# Editing a minibinder against a lipocalin family protein, residue by residue

The target is a lipocalin family protein from Adhaeribacter.

Target sequence: MLNVTKFTRLVIIFSMALALASCKKDSESAPNLWRSKIWKRGLIDKNPSTNPPGANVYYAVADCEKDDTFKFGSEGKLEWFRNNDHCGINETLKVTQTYTFNRKTKELFIDSDKYSDTYIVVEETNSQIKFYIPITRANGVENMIFLLQ

Starting design, a minibinder: NPYPEELSYEEVQEEFLEALEEAEERYRRRLEEGDEEEAEEKYEEELRAIFIYHRRQIKVLYNRAKLLVRYAEDRDERNFFLERMKIYYELLQQ

In silico complex, binder last:
Amino acid sequence: MLNVTKFTRLVIIFSMALALASCKKDSESAPNLWRSKIWKRGLIDKNPSTNPPGANVYYAVADCEKDDTFKFGSEGKLEWFRNNDHCGINETLKVTQTYTFNRKTKELFIDSDKYSDTYIVVEETNSQIKFYIPITRANGVENMIFLLQ
Amino acid sequence: NPYPEELSYEEVQEEFLEALEEAEERYRRRLEEGDEEEAEEKYEEELRAIFIYHRRQIKVLYNRAKLLVRYAEDRDERNFFLERMKIYYELLQQ
């Protein structure tokens, strides 16, 4: 029997998958900011004041990740270009992912062949998109911050 | 598991096995109610949904283990999550 917390997580994940199927109805919106350019990993936070409350740690961009780029496309397509050949497991230079973004909850769901997660978006401006996930550690919860610039 | 996790591998696996048992129980009840073809179709539908959901949870575990390797405080923590990544990677190849 699932406990209440696990059941809630199961329902949320399942509900987000159903929302993906319905997003095509919103064809009249102006082009969104995310699709307006090709994004790079941010190495230095341009606006620390938008960080969530609590303990924060920035995702440490490895040398082999510094030239990664991301393109948000139509119909929930997210292309990750890894431009560097040697970042660990033997992966292709281009990874096609899917994304959904719930503007009410600010939840960004990203799904790929090998990994999936839901992030919370706290900044979306022309210069920076910032999102995070909480990571439970022995000394408490830390928000891991990701930057696109 | 000596390290805290937001999503527990053991709990993910327990949920998966419980879901499989419940789907099989529903299948057997439907067979006893007499419509074998419908019972088979519902069972296949339920299994497909269970495996899709389980795979998504394993992908979350994989992503989280990868992040924790990067931020491990010592060699033992790093090696623990490296081994978890191997387990999850193998599960995702199935």

Every structure and every binding outcome below came out of a computer model; nothing was measured at the bench.

## Round 1: E6R, K59L, R64M, E73R

The first template was the starting design, and this round made four edits to it: E6R and E73R in loops, K59L and R64M in helix 2. The variant was much less likely to bind, by the model, so the template stayed as it was.

In the template, binder K59 formed a salt bridge with target D111, hydrogen-bonded to the backbone of S112 and lay against K114, Y115 and S116. R64 paired with D117, E73 with R137, and E6 hydrogen-bonded to T136. The model could not settle the variant into a reliable pose, so there are no new contacts to compare. A likely reason is charge: L59 and M64 cannot pair with acidic residues, and R73 would face R137 with the same charge. The four edits can't be separated here.

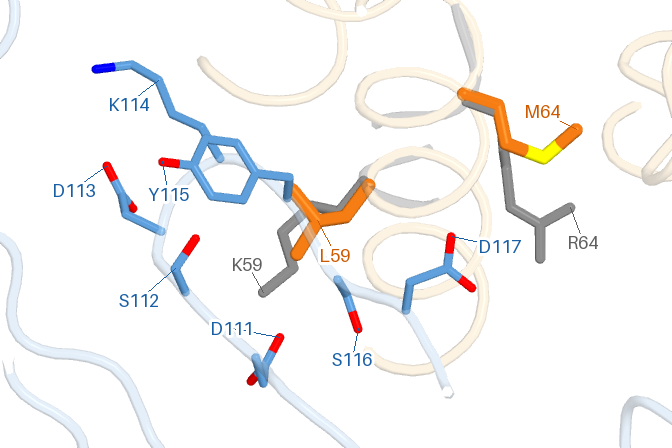
Close-up of K59L and R64M laid onto the earlier design's pose, with the old side chains in gray, the new ones in orange and target residues D111 to D117 in blue. Only one of the repeated predictions is pictured each time, with dashes for its possible hydrogen bonds; only those that persist from model to model count as bonds in the text.

## Round 2: E77V, L92N

Next came two edits in helix 3, E77V and L92N. The modelled interface deteriorated badly, and neither was carried forward.

L92 had packed against target K114, while E77 made only slight contact with R137. The variant gave no dependable placement. Asparagine is more polar than leucine and offers less greasy surface to lie along K114's side chain, which may have contributed. Still, these were modest contacts, and they don't really account for so large a drop.

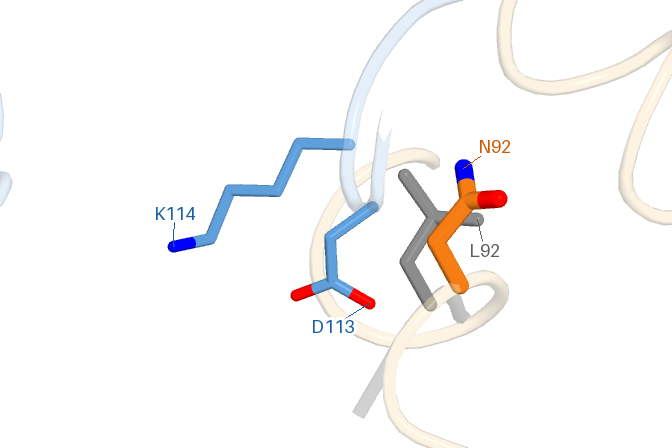
Close-up of L92N laid onto the earlier design's pose, with target residues D113 and K114.

## Round 3: R56Y, Q93N

This round paired R56Y in helix 2 with Q93N in helix 3. By the model, the result was far less likely to bind than the template, which stayed in place.

Both positions sat at the edge of the interface: R56 had marginal contact with target D111 and S116, and Q93 with K114. R56Y removes a positive charge near D111, which could matter, but contacts this thin don't explain the size of the loss. No trustworthy pose came back to show more.

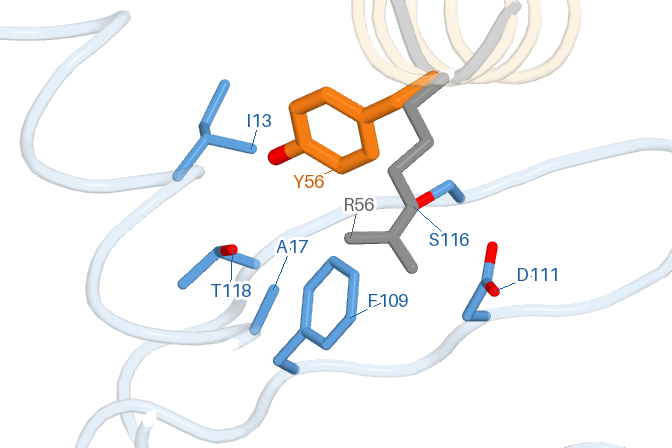
Close-up of R56Y laid onto the earlier design's pose, with target residues including F109, D111 and S116.

## Round 4: R55H, R70Y, E73R, E77F

Four edits went in together: R55H and R70Y in helix 2, E73R in the loop after it, and E77F in helix 3. The model rated the variant much less likely to bind, and the template was kept.

R70 had been busy, with a salt bridge to target E65, hydrogen bonds to Y59 and to the backbone of A60, and packing on Y59. R55 hydrogen-bonded to the backbone of D113, and E73 held its salt bridge with R137. Tyrosine at 70 has no charge to offer E65, and arginine at 73 would repel R137, so lost charge pairing is a reasonable inference. Which edit did most of the damage is unknown.

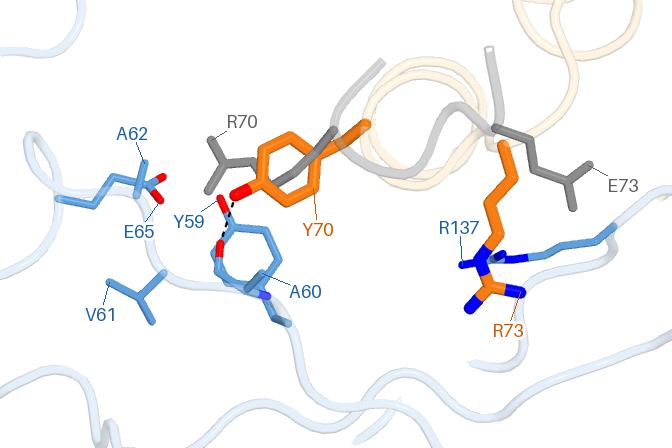
Close-up of R70Y and E73R, with target residues Y59 to A62, E65 and R137.

## Round 5: K59N

K59N was tested alone. The modelled interface deteriorated severely, so K59 stayed.

Here the result belongs to one residue. K59 had its salt bridge with target D111, its hydrogen bond to the S112 backbone and its packing on K114, Y115 and S116. Asparagine is polar but shorter and uncharged, so it probably could not replace the pairing with D111. The model found no convincing pose for the variant.

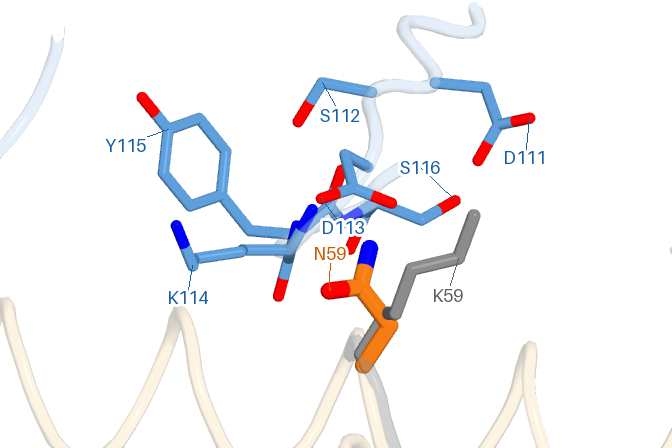
Close-up of K59N laid onto the earlier design's pose, with target residues D111 to S116.

## Round 6: E11Y, R64Y

E11Y in helix 1 and R64Y in helix 2 were tried as a pair. The variant came out much less likely to bind, by the model, and the template did not change.

Each edit replaced a charged residue that had a partner: E11 with target K6, and R64 with target D117, where it also packed on I133. Tyrosine can pack, but it carries no charge for either salt bridge, which probably hurt. The pair can't be split, and the pose was again too uncertain to read.

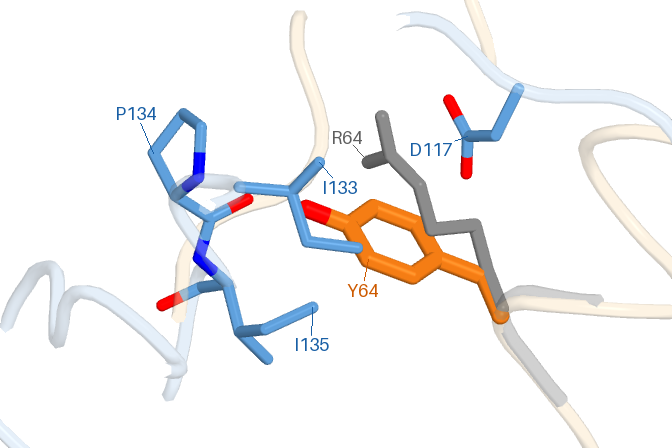
Close-up of R64Y laid onto the earlier design's pose, with target residues D117 and I133 to I135.

## Round 7: E15P, E18K, K59P, L68F

The edits were E15P and E18K in helix 1, with K59P and L68F in helix 2. Predicted binding collapsed, and all four were dropped.

E15 had packed on target K6, E18 had only grazed M1, L68 packed on I135, and K59 held its contacts around D111. Proline is a poor fit inside a helix, and this variant put one in each of two helices while also removing the K59 charge. That is probably enough to explain the missing pose, though E18K and L68F can't be judged from it.

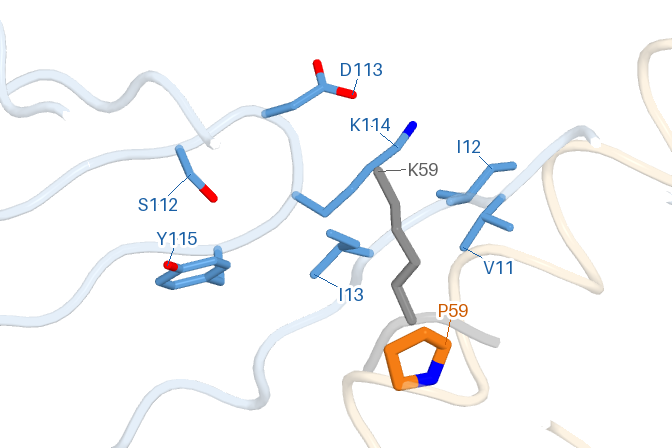
Close-up of K59P, with target residues V11 to I13 and S112 to Y115.

## Round 8: Y71E

Y71E was a single edit near the end of helix 2. It made the design far less likely to bind, by the model, and Y71 was retained.

Y71 had packed on target V57, Y59, A60 and M144, and its side chain hydrogen-bonded to the backbone of Y58 and A60. The binder's own backbone at this position also bonded to R137. The surroundings are largely nonpolar, so a charged glutamate was probably unwelcome there. No reliable pose emerged.

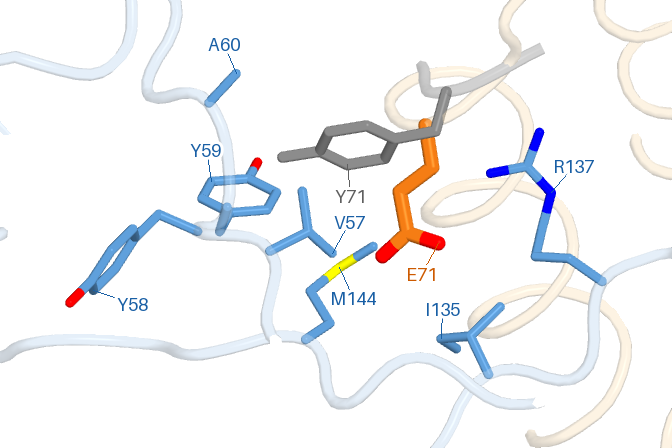
Close-up of Y71E laid onto the earlier design's pose, with target residues including V57 to A60, R137 and M144.

## Round 9: Y71M

The same position was then changed to methionine, Y71M, again alone. The modelled interface improved, and M71 became part of the template.

M71 gave up the contacts with target V57, Y59 and A60 and the side-chain hydrogen bonds to the backbone of Y58 and A60. In return it packed on I135, R137 and E142 while staying on M144, and the backbone bond to R137 survived. Nearby, L67 gained contact with I135. A flexible, nonpolar side chain seems to suit this patch, enough to outweigh the lost hydrogen bonds.

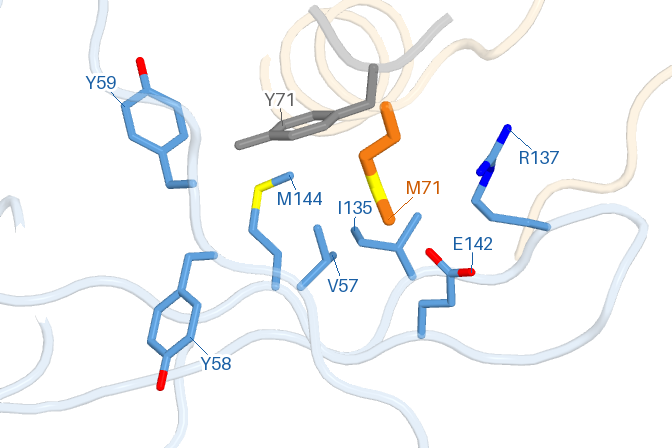
Close-up of Y71M, with target residues including I135, R137, E142 and M144.

## Round 10: E6H, K59L, R70H, M71Q

Four edits followed: E6H, K59L, R70H and M71Q. This variant was much less likely to bind, by the model, and the template held.

K59 and R70 were the charged partners of target D111 and E65, E6 hydrogen-bonded to T136, and M71 had its new packing around I135 and M144. Leucine at 59 cannot pair with D111, and glutamine is more polar than the methionine it replaced. Either could have contributed, but the round doesn't say which, and it gave no usable pose.

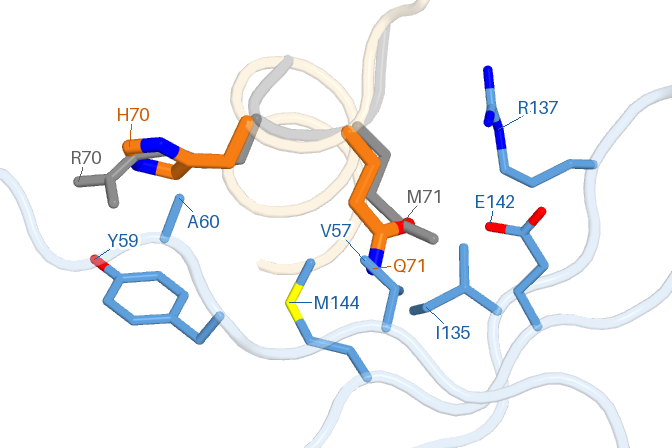
Close-up of R70H and M71Q laid onto the earlier design's pose, with target residues including Y59, A60, I135, R137 and M144.

## Round 11: E6D, E15L, E73L, F80Y

This set was E6D, E15L, E73L and F80Y. The modelled interface fell apart, and the template was unchanged.

E15 and F80 had no steady contact with the target. E6 hydrogen-bonded to T136, and E73 formed a salt bridge with R137 that leucine cannot make. Losing that pair is a plausible part of the story, but the contacts don't explain the full drop.

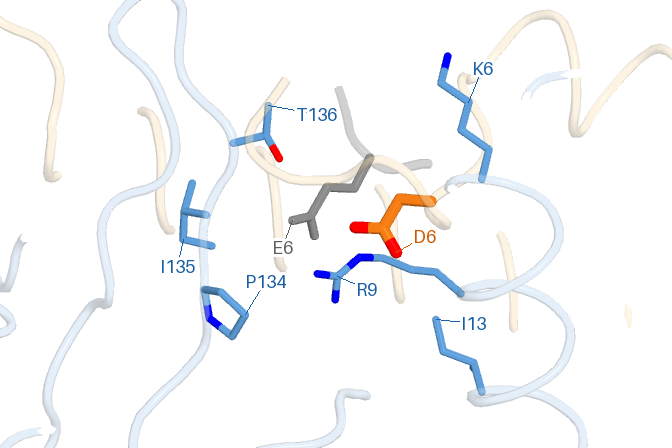
Close-up of E6D laid onto the earlier design's pose, with target residues including K6, I135 and T136.

## Round 12: M71F

M71F went in alone. It was less likely to bind than the template, by the model, though without the collapse seen with glutamate, and M71 stayed.

F71 packed on target Y59, A60 and M144 and kept the backbone bond to R137, but lost its packing on I135, R137 and E142. L67 also lost I135. The rigid aromatic ring brought back part of the old tyrosine's footprint, without the hydroxyl that had hydrogen-bonded there.

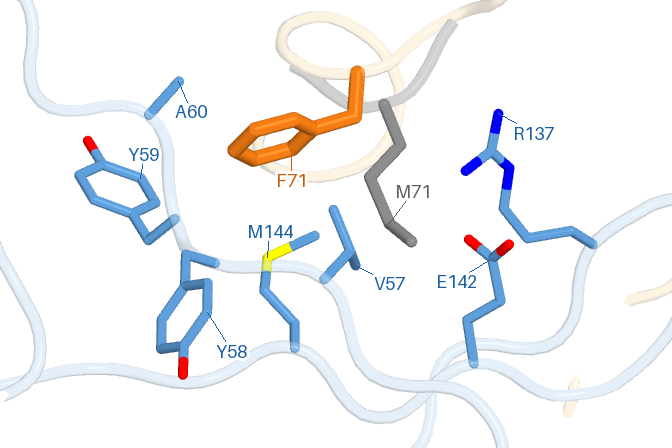
Close-up of M71F, with target residues including Y59, A60, R137, E142 and M144.

## Round 13: R26Y, V60K, K66R, E73Y

Four edits arrived together: R26Y in helix 1, V60K and K66R in helix 2, and E73Y in the loop. The variant was more likely to bind, by the model, and all four joined the template.

Y26, at a position with no steady contact before, packed on target I13 and hydrogen-bonded to the backbone of L10. K60 moved from S116 to D117, a partner of opposite charge. R66 hydrogen-bonded to Y59 and packed on Y115. Y73 traded the salt bridge with R137 for packing on it, plus hydrogen bonds to N139 and E142.

The pose also shifted: E15 and A19 reached M16, E22 bonded to the L10 backbone, and R55 lost its bond to the D113 backbone. The wider contact with the target's helix probably helped, but no single edit can take the credit.

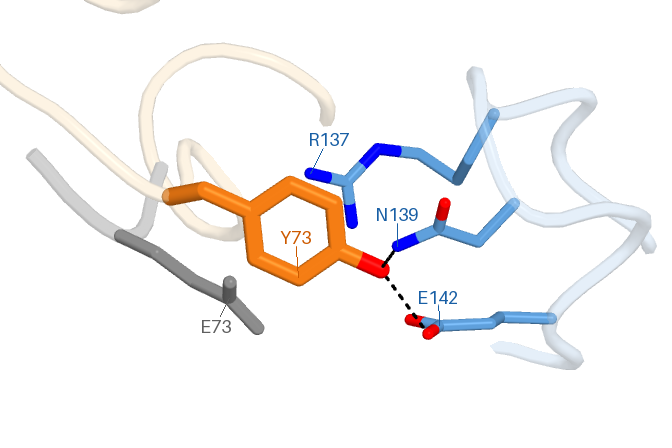
Close-up of E73Y, with target residues R137, N139 and E142.

## Round 14: I52L, Y62M

Both edits, I52L and Y62M, were in helix 2. The modelled interface improved again, and the template took them on.

L52 packed on target L20 just as I52 had. M62 kept Y115 but let go of K114. Elsewhere, K59 gained a backbone-to-backbone bond with S116 and N63 packed on D117, while R66 and R70 lost their hydrogen bonds to Y59. With gains and losses this mixed, the contacts don't clearly explain the improvement.

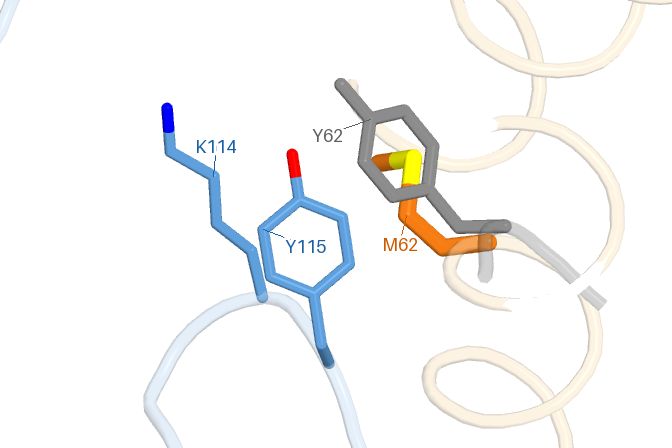
Close-up of Y62M, with target residues K114 and Y115.

## Round 15: Y26D, R56V, M62E, L67K

The edits were Y26D in helix 1 and R56V, M62E and L67K in helix 2. The variant was far less likely to bind, by the model, and was set aside.

Y26 had packed on target L10 and I13, R56 on F109, M62 on Y115, and L67 on Y59, M144 and F146. Three of the four edits put a charge where a side chain had been packing on mostly nonpolar residues, a likely cause of the failure. The variant had no dependable pose, and the edits can't be told apart.

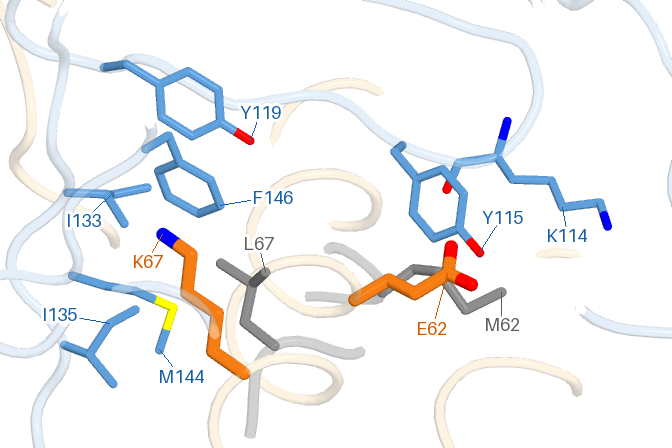
Close-up of L67K and M62E laid onto the earlier design's pose, with target residues including Y115, I133, M144 and F146.

## The final design

The best design overall was the round 14 template, carrying Y71M, R26Y, V60K, K66R, E73Y, I52L and Y62M. By the model, it was far more likely to bind than the starting design.

Final design: NPYPEELSYEEVQEEFLEALEEAEEYYRRRLEEGDEEEAEEKYEEELRAIFLYHRRQIKKLMNRARLLVRMAYDRDERNFFLERMKIYYELLQQ

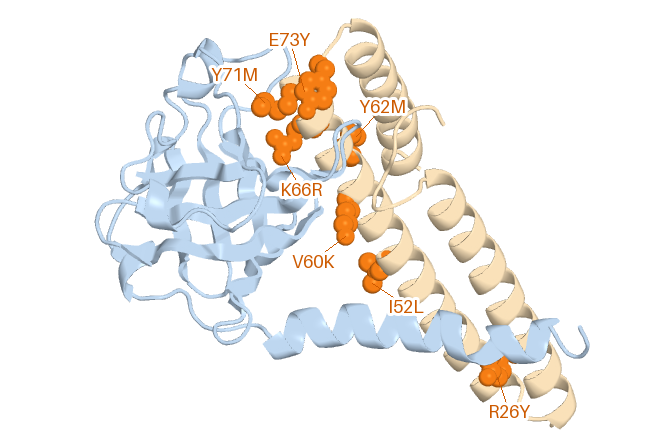
The whole final complex, with the target in pale blue, the binder in pale orange and the side chains that differ from the start as orange spheres.

## What this target wants from a binder

The predictions favor a helix 2 that puts positive charge beside the target's acidic residues. K59, facing D111, has the clearest support: asparagine failed there alone, and leucine and proline failed in company. R64 facing D117, and R70 near Y59 and A60, also look worth keeping, though their replacements were only tested alongside other edits.

Position 71 favors a flexible, nonpolar side chain. Methionine beat tyrosine and phenylalanine, and glutamate failed badly, all as single edits. L67 and L68 belong to the same greasy strip along I135, M144 and F146, and charge there looks risky.

At the edges the evidence is softer. Tyrosine at 73, by R137 and N139, and at 26, by L10 and I13, came in with a favorable group, while arginine and leucine at 73 and aspartate at 26 appeared only in failed ones. Things to avoid, as far as the predictions go, are uncharged residues at 59, proline within the helices, and acidic residues on the nonpolar patches.